# Editing a nanobody against a DUF3572 domain-containing protein

Target, a DUF3572 domain-containing protein from Alphaproteobacteria: MTRSVETPPGGAAHGLAIQGLSFIAEDMDRLGQFLALSGFGPAELRARAGDPAFLGGVLDFLLSDEALVVAFADWAAVDPASVLALRQKLPGGSIE

Starting nanobody, numbered sequentially along the chain: EVQLVESGGGLVQAGGSLRLSCVASGISVRTATLAWYRQPPGNERDWVATIDRILAVEADSVKGRFTVSRDNAKNTLYLQMNSLEPEDTATYYCWDDFNKIWGQGTLVTVSS

Predicted structure:
Amino acid sequence: MTRSVETPPGGAAHGLAIQGLSFIAEDMDRLGQFLALSGFGPAELRARAGDPAFLGGVLDFLLSDEALVVAFADWAAVDPASVLALRQKLPGGSIE
Amino acid sequence: EVQLVESGGGLVQAGGSLRLSCVASGISVRTATLAWYRQPPGNERDWVATIDRILAVEADSVKGRFTVSRDNAKNTLYLQMNSLEPEDTATYYCWDDFNKIWGQGTLVTVSS
């Protein structure tokens, strides 16, 4: 197995975050937790999915729980470390 | 073997429309996670849209003008581009997130 220690292709952060949203949406418990924390209703998720700041929040939610981010990374066939790295490419990654 | 083949690019005047196609083989577009990216001359590839089993999402920068979709019978991913602007000039690539495969790209040039 070839392990990649390099970052994914440029602009890939948005695609990973969309996969994150889909991963959340496929499980009612994950979806419920995400909606409760975000304060959004289900319709707002789709409306906001094109917003990089919102997408950063999706990855933050996944990264908030080690078991969750590992499960997501397995589902998406990516290295868990890539999730953190790509999070930094979306707004809010550098806390000021 | 997974292959993605883009087509439909060309020269179009500002305000015009184009529909890009990405024909897939080795995967089913019904269940795959596929995306469109674009690379403006001299720049990095930028995300344009992603579609998977549940969601179809366009980046806010193109929202309302571009629409990602698929045709399961033709195993093809589409990008409908309307109200094109010179800033949309780029090579457009189809991407498979699970298999990490790019297509060869199709050039879109929008003239003012």

No experiment stands behind these structures or binding outcomes; all are predictions.

## T to L at position 33, I to F at 54, V to N at 57

Relative to the starting nanobody, the initial working design, this mutant is predicted to bind far worse. T33 in CDR1 originally rests against target Q19, while in CDR2, I54 meets target E26 and V57 meets target I18 and A49. Polar N57 may suit that nonpolar patch poorly, but the mutant has no reliable placement from which to judge.

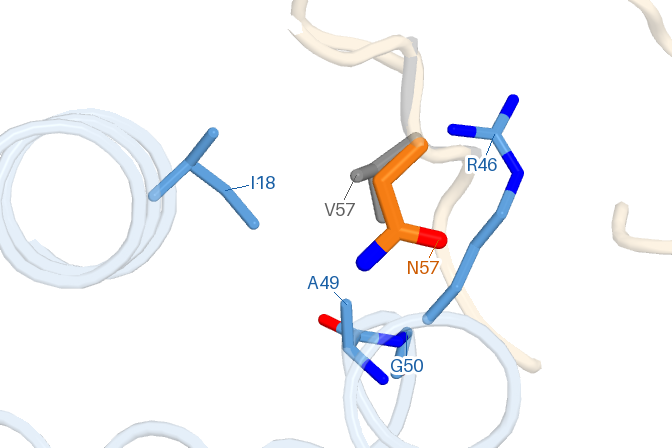
V to N at position 57, overlaid on the earlier pose near target I18, R46, A49 and G50, with the old side chain gray, the new one orange and target residues blue. Only one of the repeated predictions is pictured each time, with dashes for its possible hydrogen bonds; the text counts only contacts that most of the models share.

## V to T at position 57, F to I at 98

This mutant shows a large loss in predicted affinity. T57 keeps the shape of valine but puts a hydroxyl where a methyl was, a plausible liability beside target I18 and A49. In CDR3, I98 replaces a ring that lies against target A76. The binding geometry is uncertain, so neither explanation can be checked.

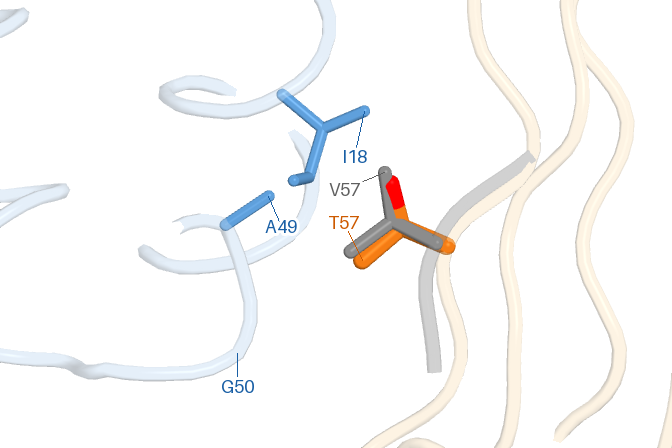
V to T at position 57, with target I18, A49 and G50.

## D to T at position 52, A to K at 56

The modelled interface with these CDR2 edits is likely worse than that of the working design. T52 keeps the hydrogen bond from D52 to target S22 and adds packing there, and I54 gains contact with target A25. Position 56 stays off the target as either residue. These contacts do not explain the decline.

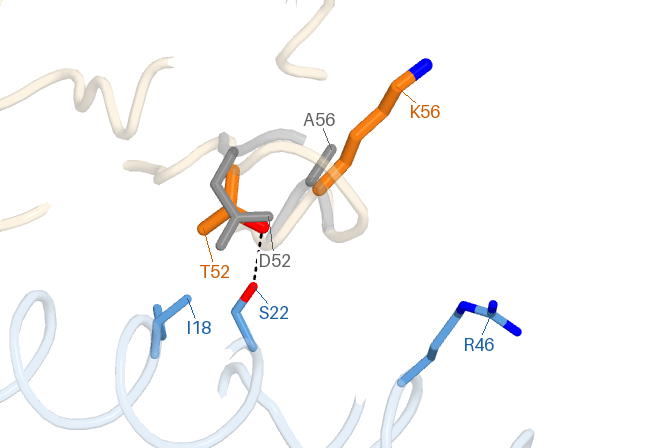
D to T at position 52 and A to K at 56, with target I18, S22 and R46.

## T to A at position 50, A to I at 59

These CDR2 edits are predicted to weaken the interaction greatly. T50 sits against target I18, and A59 only grazes target G50. Shortening the former could leave a gap and enlarging the latter could cause crowding, although no dependable complex emerges to show either.

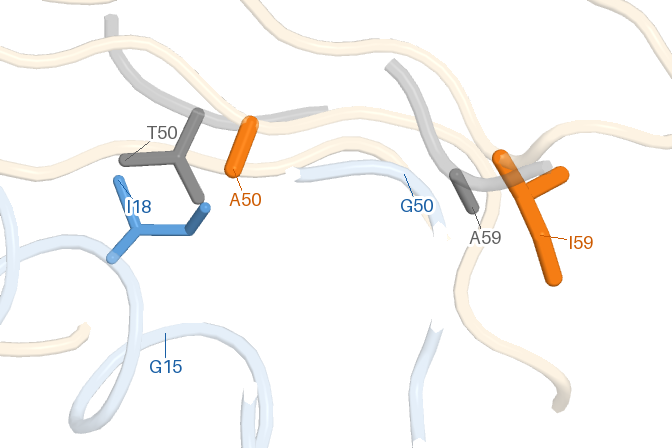
T to A at position 50 and A to I at 59, with target G15, I18 and G50.

## F to Q at position 98, K to Q at 100

With these CDR3 edits, the complex is expected to form about as readily. The packing of F98 against target A76 gives way to a light touch of Q98 on target A76 and A77, and neither K100 nor Q100 holds a lasting contact. The ring at 98 appears dispensable. The starting nanobody remains the working design.

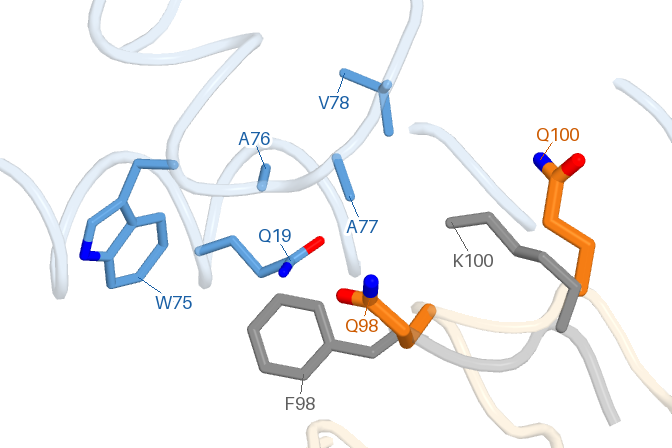
F to Q at position 98 and K to Q at 100, with target Q19, W75, A76, A77 and V78.

## L to F at position 55, A to H at 59, F to N at 98

Relative to the working design, this mutant is predicted to bind better, and all three edits are carried forward. In CDR2, L55 packs against target L21 alone, whereas the broader F55 also covers target S22, A25 and R46. H59 reaches target P52, while N98 gives up target A76 and brushes target Q19. Elsewhere, D97 gains target G15 and framework W47 loses target I18. The added ring packing plausibly drives the gain, though no edit is isolated.

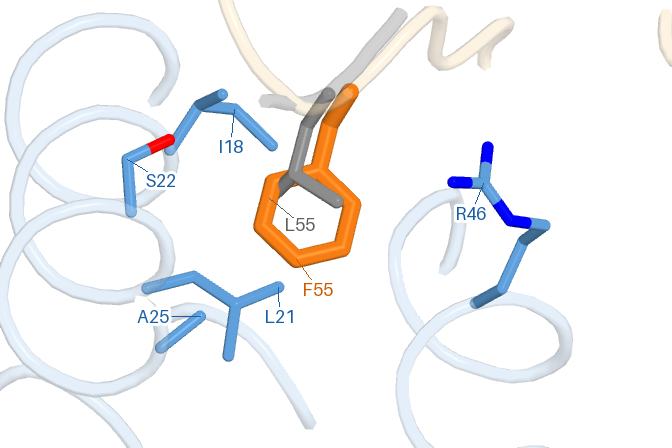
L to F at position 55, with target I18, L21, S22, A25 and R46.

## T to Q at position 33, I to Y at 54, F to H at 55

Predicted affinity falls sharply for this mutant, which has no well-defined pose. In the working design, T33 meets target Q19, and I54 lies against target S22 and E26 while its backbone hydrogen-bonds to target R46. Y54 may be too bulky there, and H55 may be too polar for the surface around target L21 and A25.

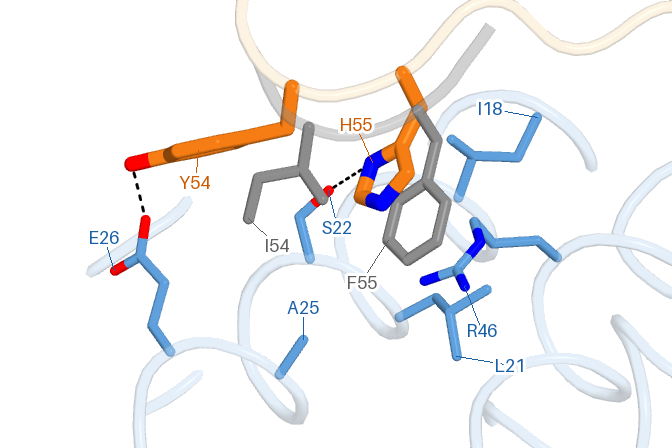
F to H at position 55 and I to Y at 54, with target I18, L21, S22, A25, E26 and R46.

## D to V at position 52, I to F at 54, F to V at 55

The computed interface here is far worse than that of the working design. V52 cannot make the hydrogen bond from D52 to target S22, F54 adds bulk beside target E26, and V55 is probably too short to span target L21 to R46. With the binder's placement unresolved, any of these could be responsible.

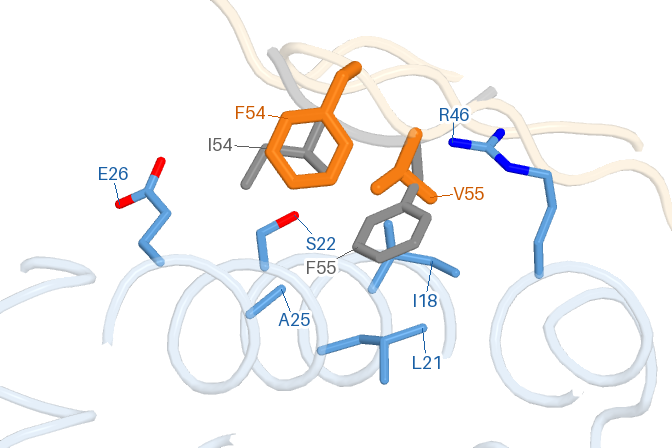
I to F at position 54 and F to V at 55, overlaid on the earlier pose near target I18, L21, S22, A25, E26 and R46.

## F to L at position 55, H to A at 59

Restoring these two starting residues weakens the predicted interaction. L55 meets target I18 and L21 but no longer covers target S22, A25 or R46, and A59 falls short of target P52. D97 loses target G15, although T33 gains a hydrogen bond to target Q19. Because N98 stays, the result supports F55, H59 or both as a source of the earlier gain.

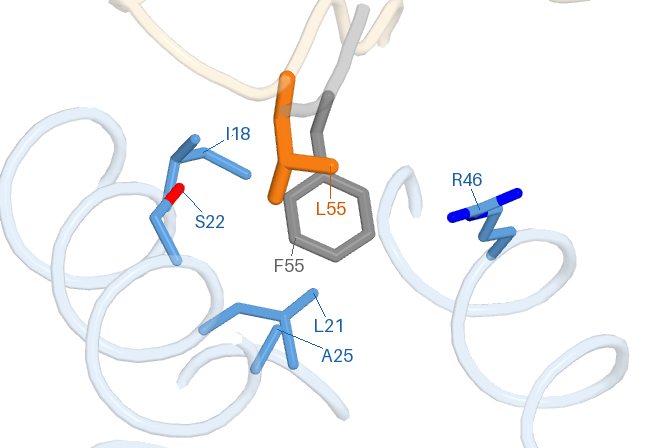
F to L at position 55, with target I18, L21, S22, A25 and R46.

## I to L at position 54, D to Q at 97

With these edits, the complex is expected to form far more readily, and the mutant becomes the working design. L54 keeps the contacts of I54. In CDR3, D97 only packs against target G15, whereas the longer, neutral Q97 also reaches target A12 and hydrogen-bonds to its backbone. T33 and N98 both gain hydrogen bonds to target Q19, and W47 regains target I18. This polar network may explain the improvement, but the two edits share the credit.

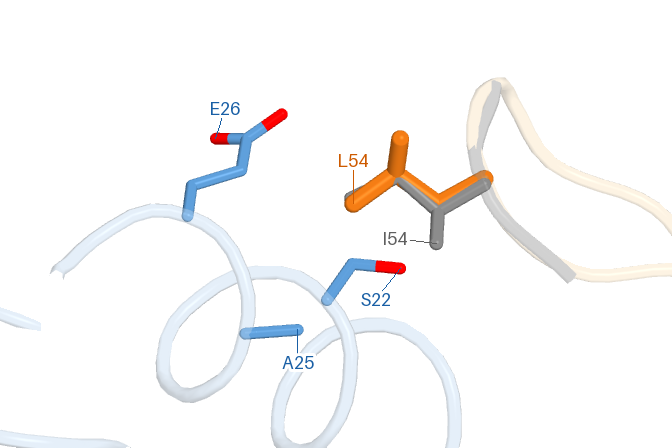
I to L at position 54, with target S22, A25 and E26.

## L to F at position 54, H to P at 59

Relative to the working design, this mutant is predicted to bind far worse. F54 still meets target S22 and E26 but loses the backbone hydrogen bond to target R46. P59 abandons target P52 and only skims target G50. T33 also loses its hydrogen bond to target Q19, and W47 leaves target I18 and G50. The bulky ring or the rigid proline may unseat CDR2.

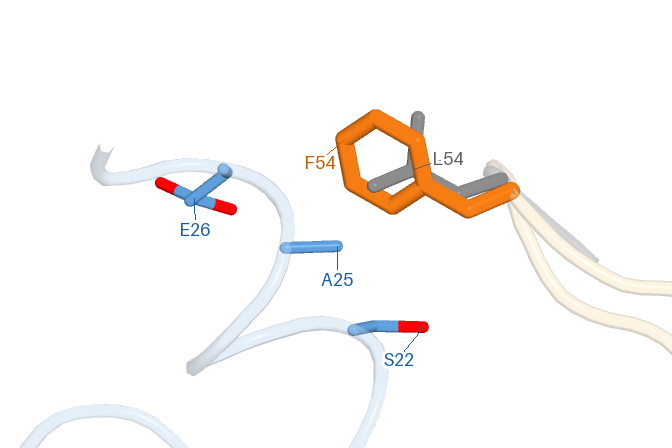
L to F at position 54, with target S22, A25 and E26.

## T to D at position 50, H to Y at 59

This mutant shows a loss in predicted affinity. D50 still meets target I18, and Y59 still meets target P52. Framework Y37 and R45 pick up target P8 and P9, respectively, but Y37 loses its packing and hydrogen bond with target G11, and W47 loses target I18. A charge beside nonpolar target I18 is a plausible cost, though Y59 may contribute.

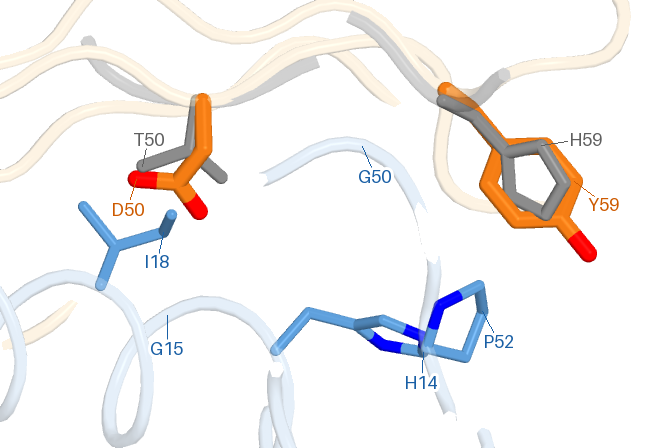
H to Y at position 59 and T to D at 50, with target H14, G15, I18, G50 and P52.

## F to A at position 55, K to E at 100

The modelled interface is much poorer than that of the working design. A55 keeps none of the packing that F55 makes with target L21, S22, A25 and R46. Position 100 is peripheral, with K100 grazing target V5 and T7, and E100 only the latter. Removal of the ring is the likelier cause.

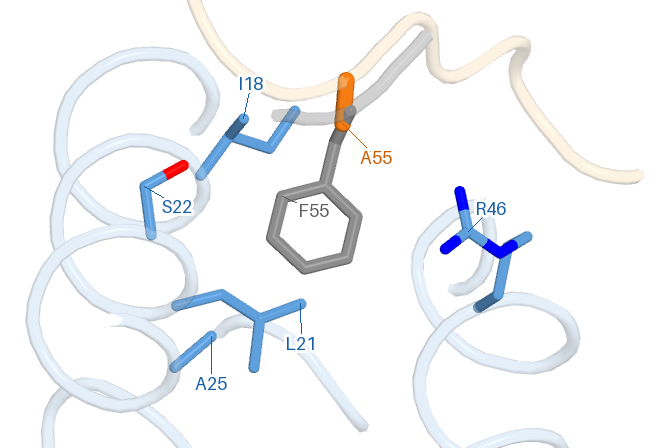
F to A at position 55, with target I18, L21, S22, A25 and R46.

## V to A at position 57, E to R at 58

These CDR2 edits are predicted to weaken the interaction severely. A57 keeps target I18 but loses target A49, while R58, like E58, scarcely reaches target G50. The binder shifts, bringing F55 onto target I18, L45 and A49 and taking W47 off target I18, G50 and L55. Valine may be a spacer that maintains the pose, although the charge reversal could also matter.

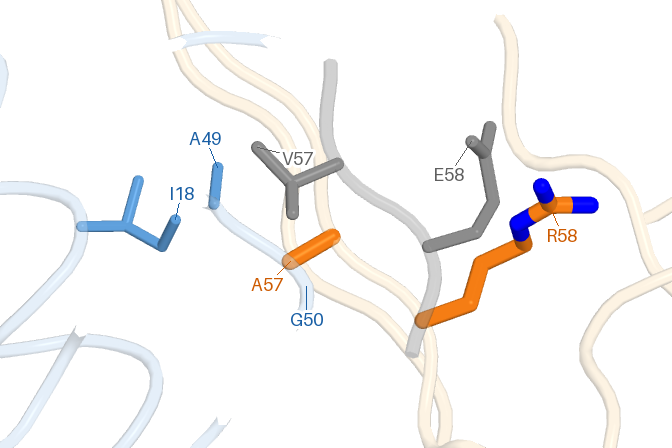
V to A at position 57 and E to R at 58, with target I18, A49 and G50.

## L to I at position 54, N to F at 98

With these reversions, the complex is expected to form far less readily. I54 keeps target E26 but trades target S22 for A25 and loses the backbone hydrogen bond to target R46. F98 lies against target W75 and cannot replace the hydrogen bond from N98 to target Q19. Since Q97 remains, it is evidently not sufficient without L54, N98 or both.

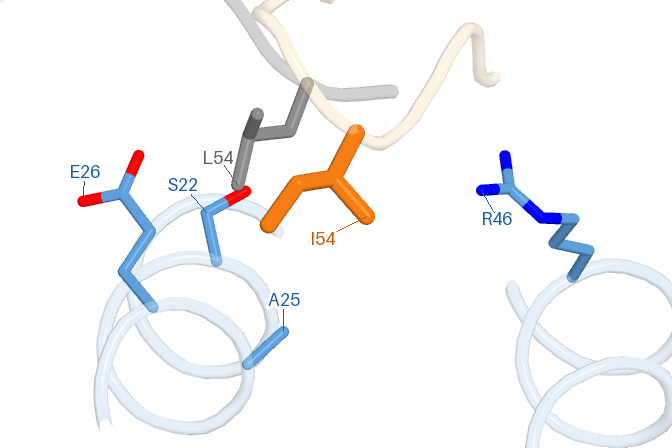
L to I at position 54, with target S22, A25, E26 and R46.

## R to Y at position 53, K to E at 100

Relative to the working design, this mutant is predicted to bind better, and both edits are kept. In CDR2, R53 forms a salt bridge with target E26. Y53 hydrogen-bonds to that residue instead and lays its ring against target S22, E26 and W75, while L54 loses contact with target E26. E100 only brushes target T7, so the tyrosine is the likelier contributor, though it is not tested alone.

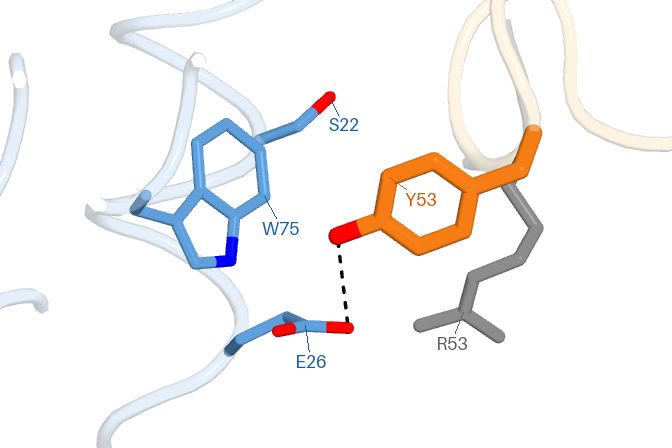
R to Y at position 53, with target S22, E26 and W75.

## The final design and the target's preferences

The last mutant is the best overall and is predicted to bind far better than the starting nanobody. It carries Y53, L54, F55, H59, Q97, N98 and E100.

Final sequence: EVQLVESGGGLVQAGGSLRLSCVASGISVRTATLAWYRQPPGNERDWVATIDYLFAVEHDSVKGRFTVSRDNAKNTLYLQMNSLEPEDTATYYCWDQNNEIWGQGTLVTVSS

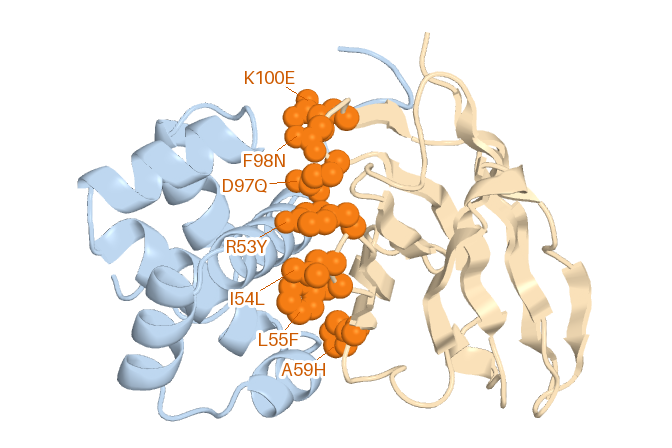
The final complex, with the target pale blue, the binder pale orange and side chains that differ from the start as orange spheres.

The predictions favor close packing by CDR2 along the target helix bearing I18, L21 and S22 and the nearby stretch from R46 to P52. The preferred binder has a nonpolar ring at 55, leucine at 54, valine at 57 against target I18 and A49, a small uncharged threonine at 50, and histidine at 59 against target P52. At 53, tyrosine supplies both packing and a hydrogen bond to target E26.

Polar side chains complete the modelled interface: T33 and N98 bond to target Q19, D52 to target S22, and Q97 to the backbone of target A12. Framework Y37, W47, D60 and K63 provide further anchoring, while position 100 appears tolerant.

The predictions disfavor aromatic rings at 54, smaller or polar replacements at 55 and 57, alanine or aspartate at 50, and proline at 59. Each was tried alongside other edits, so these cautions remain inferences.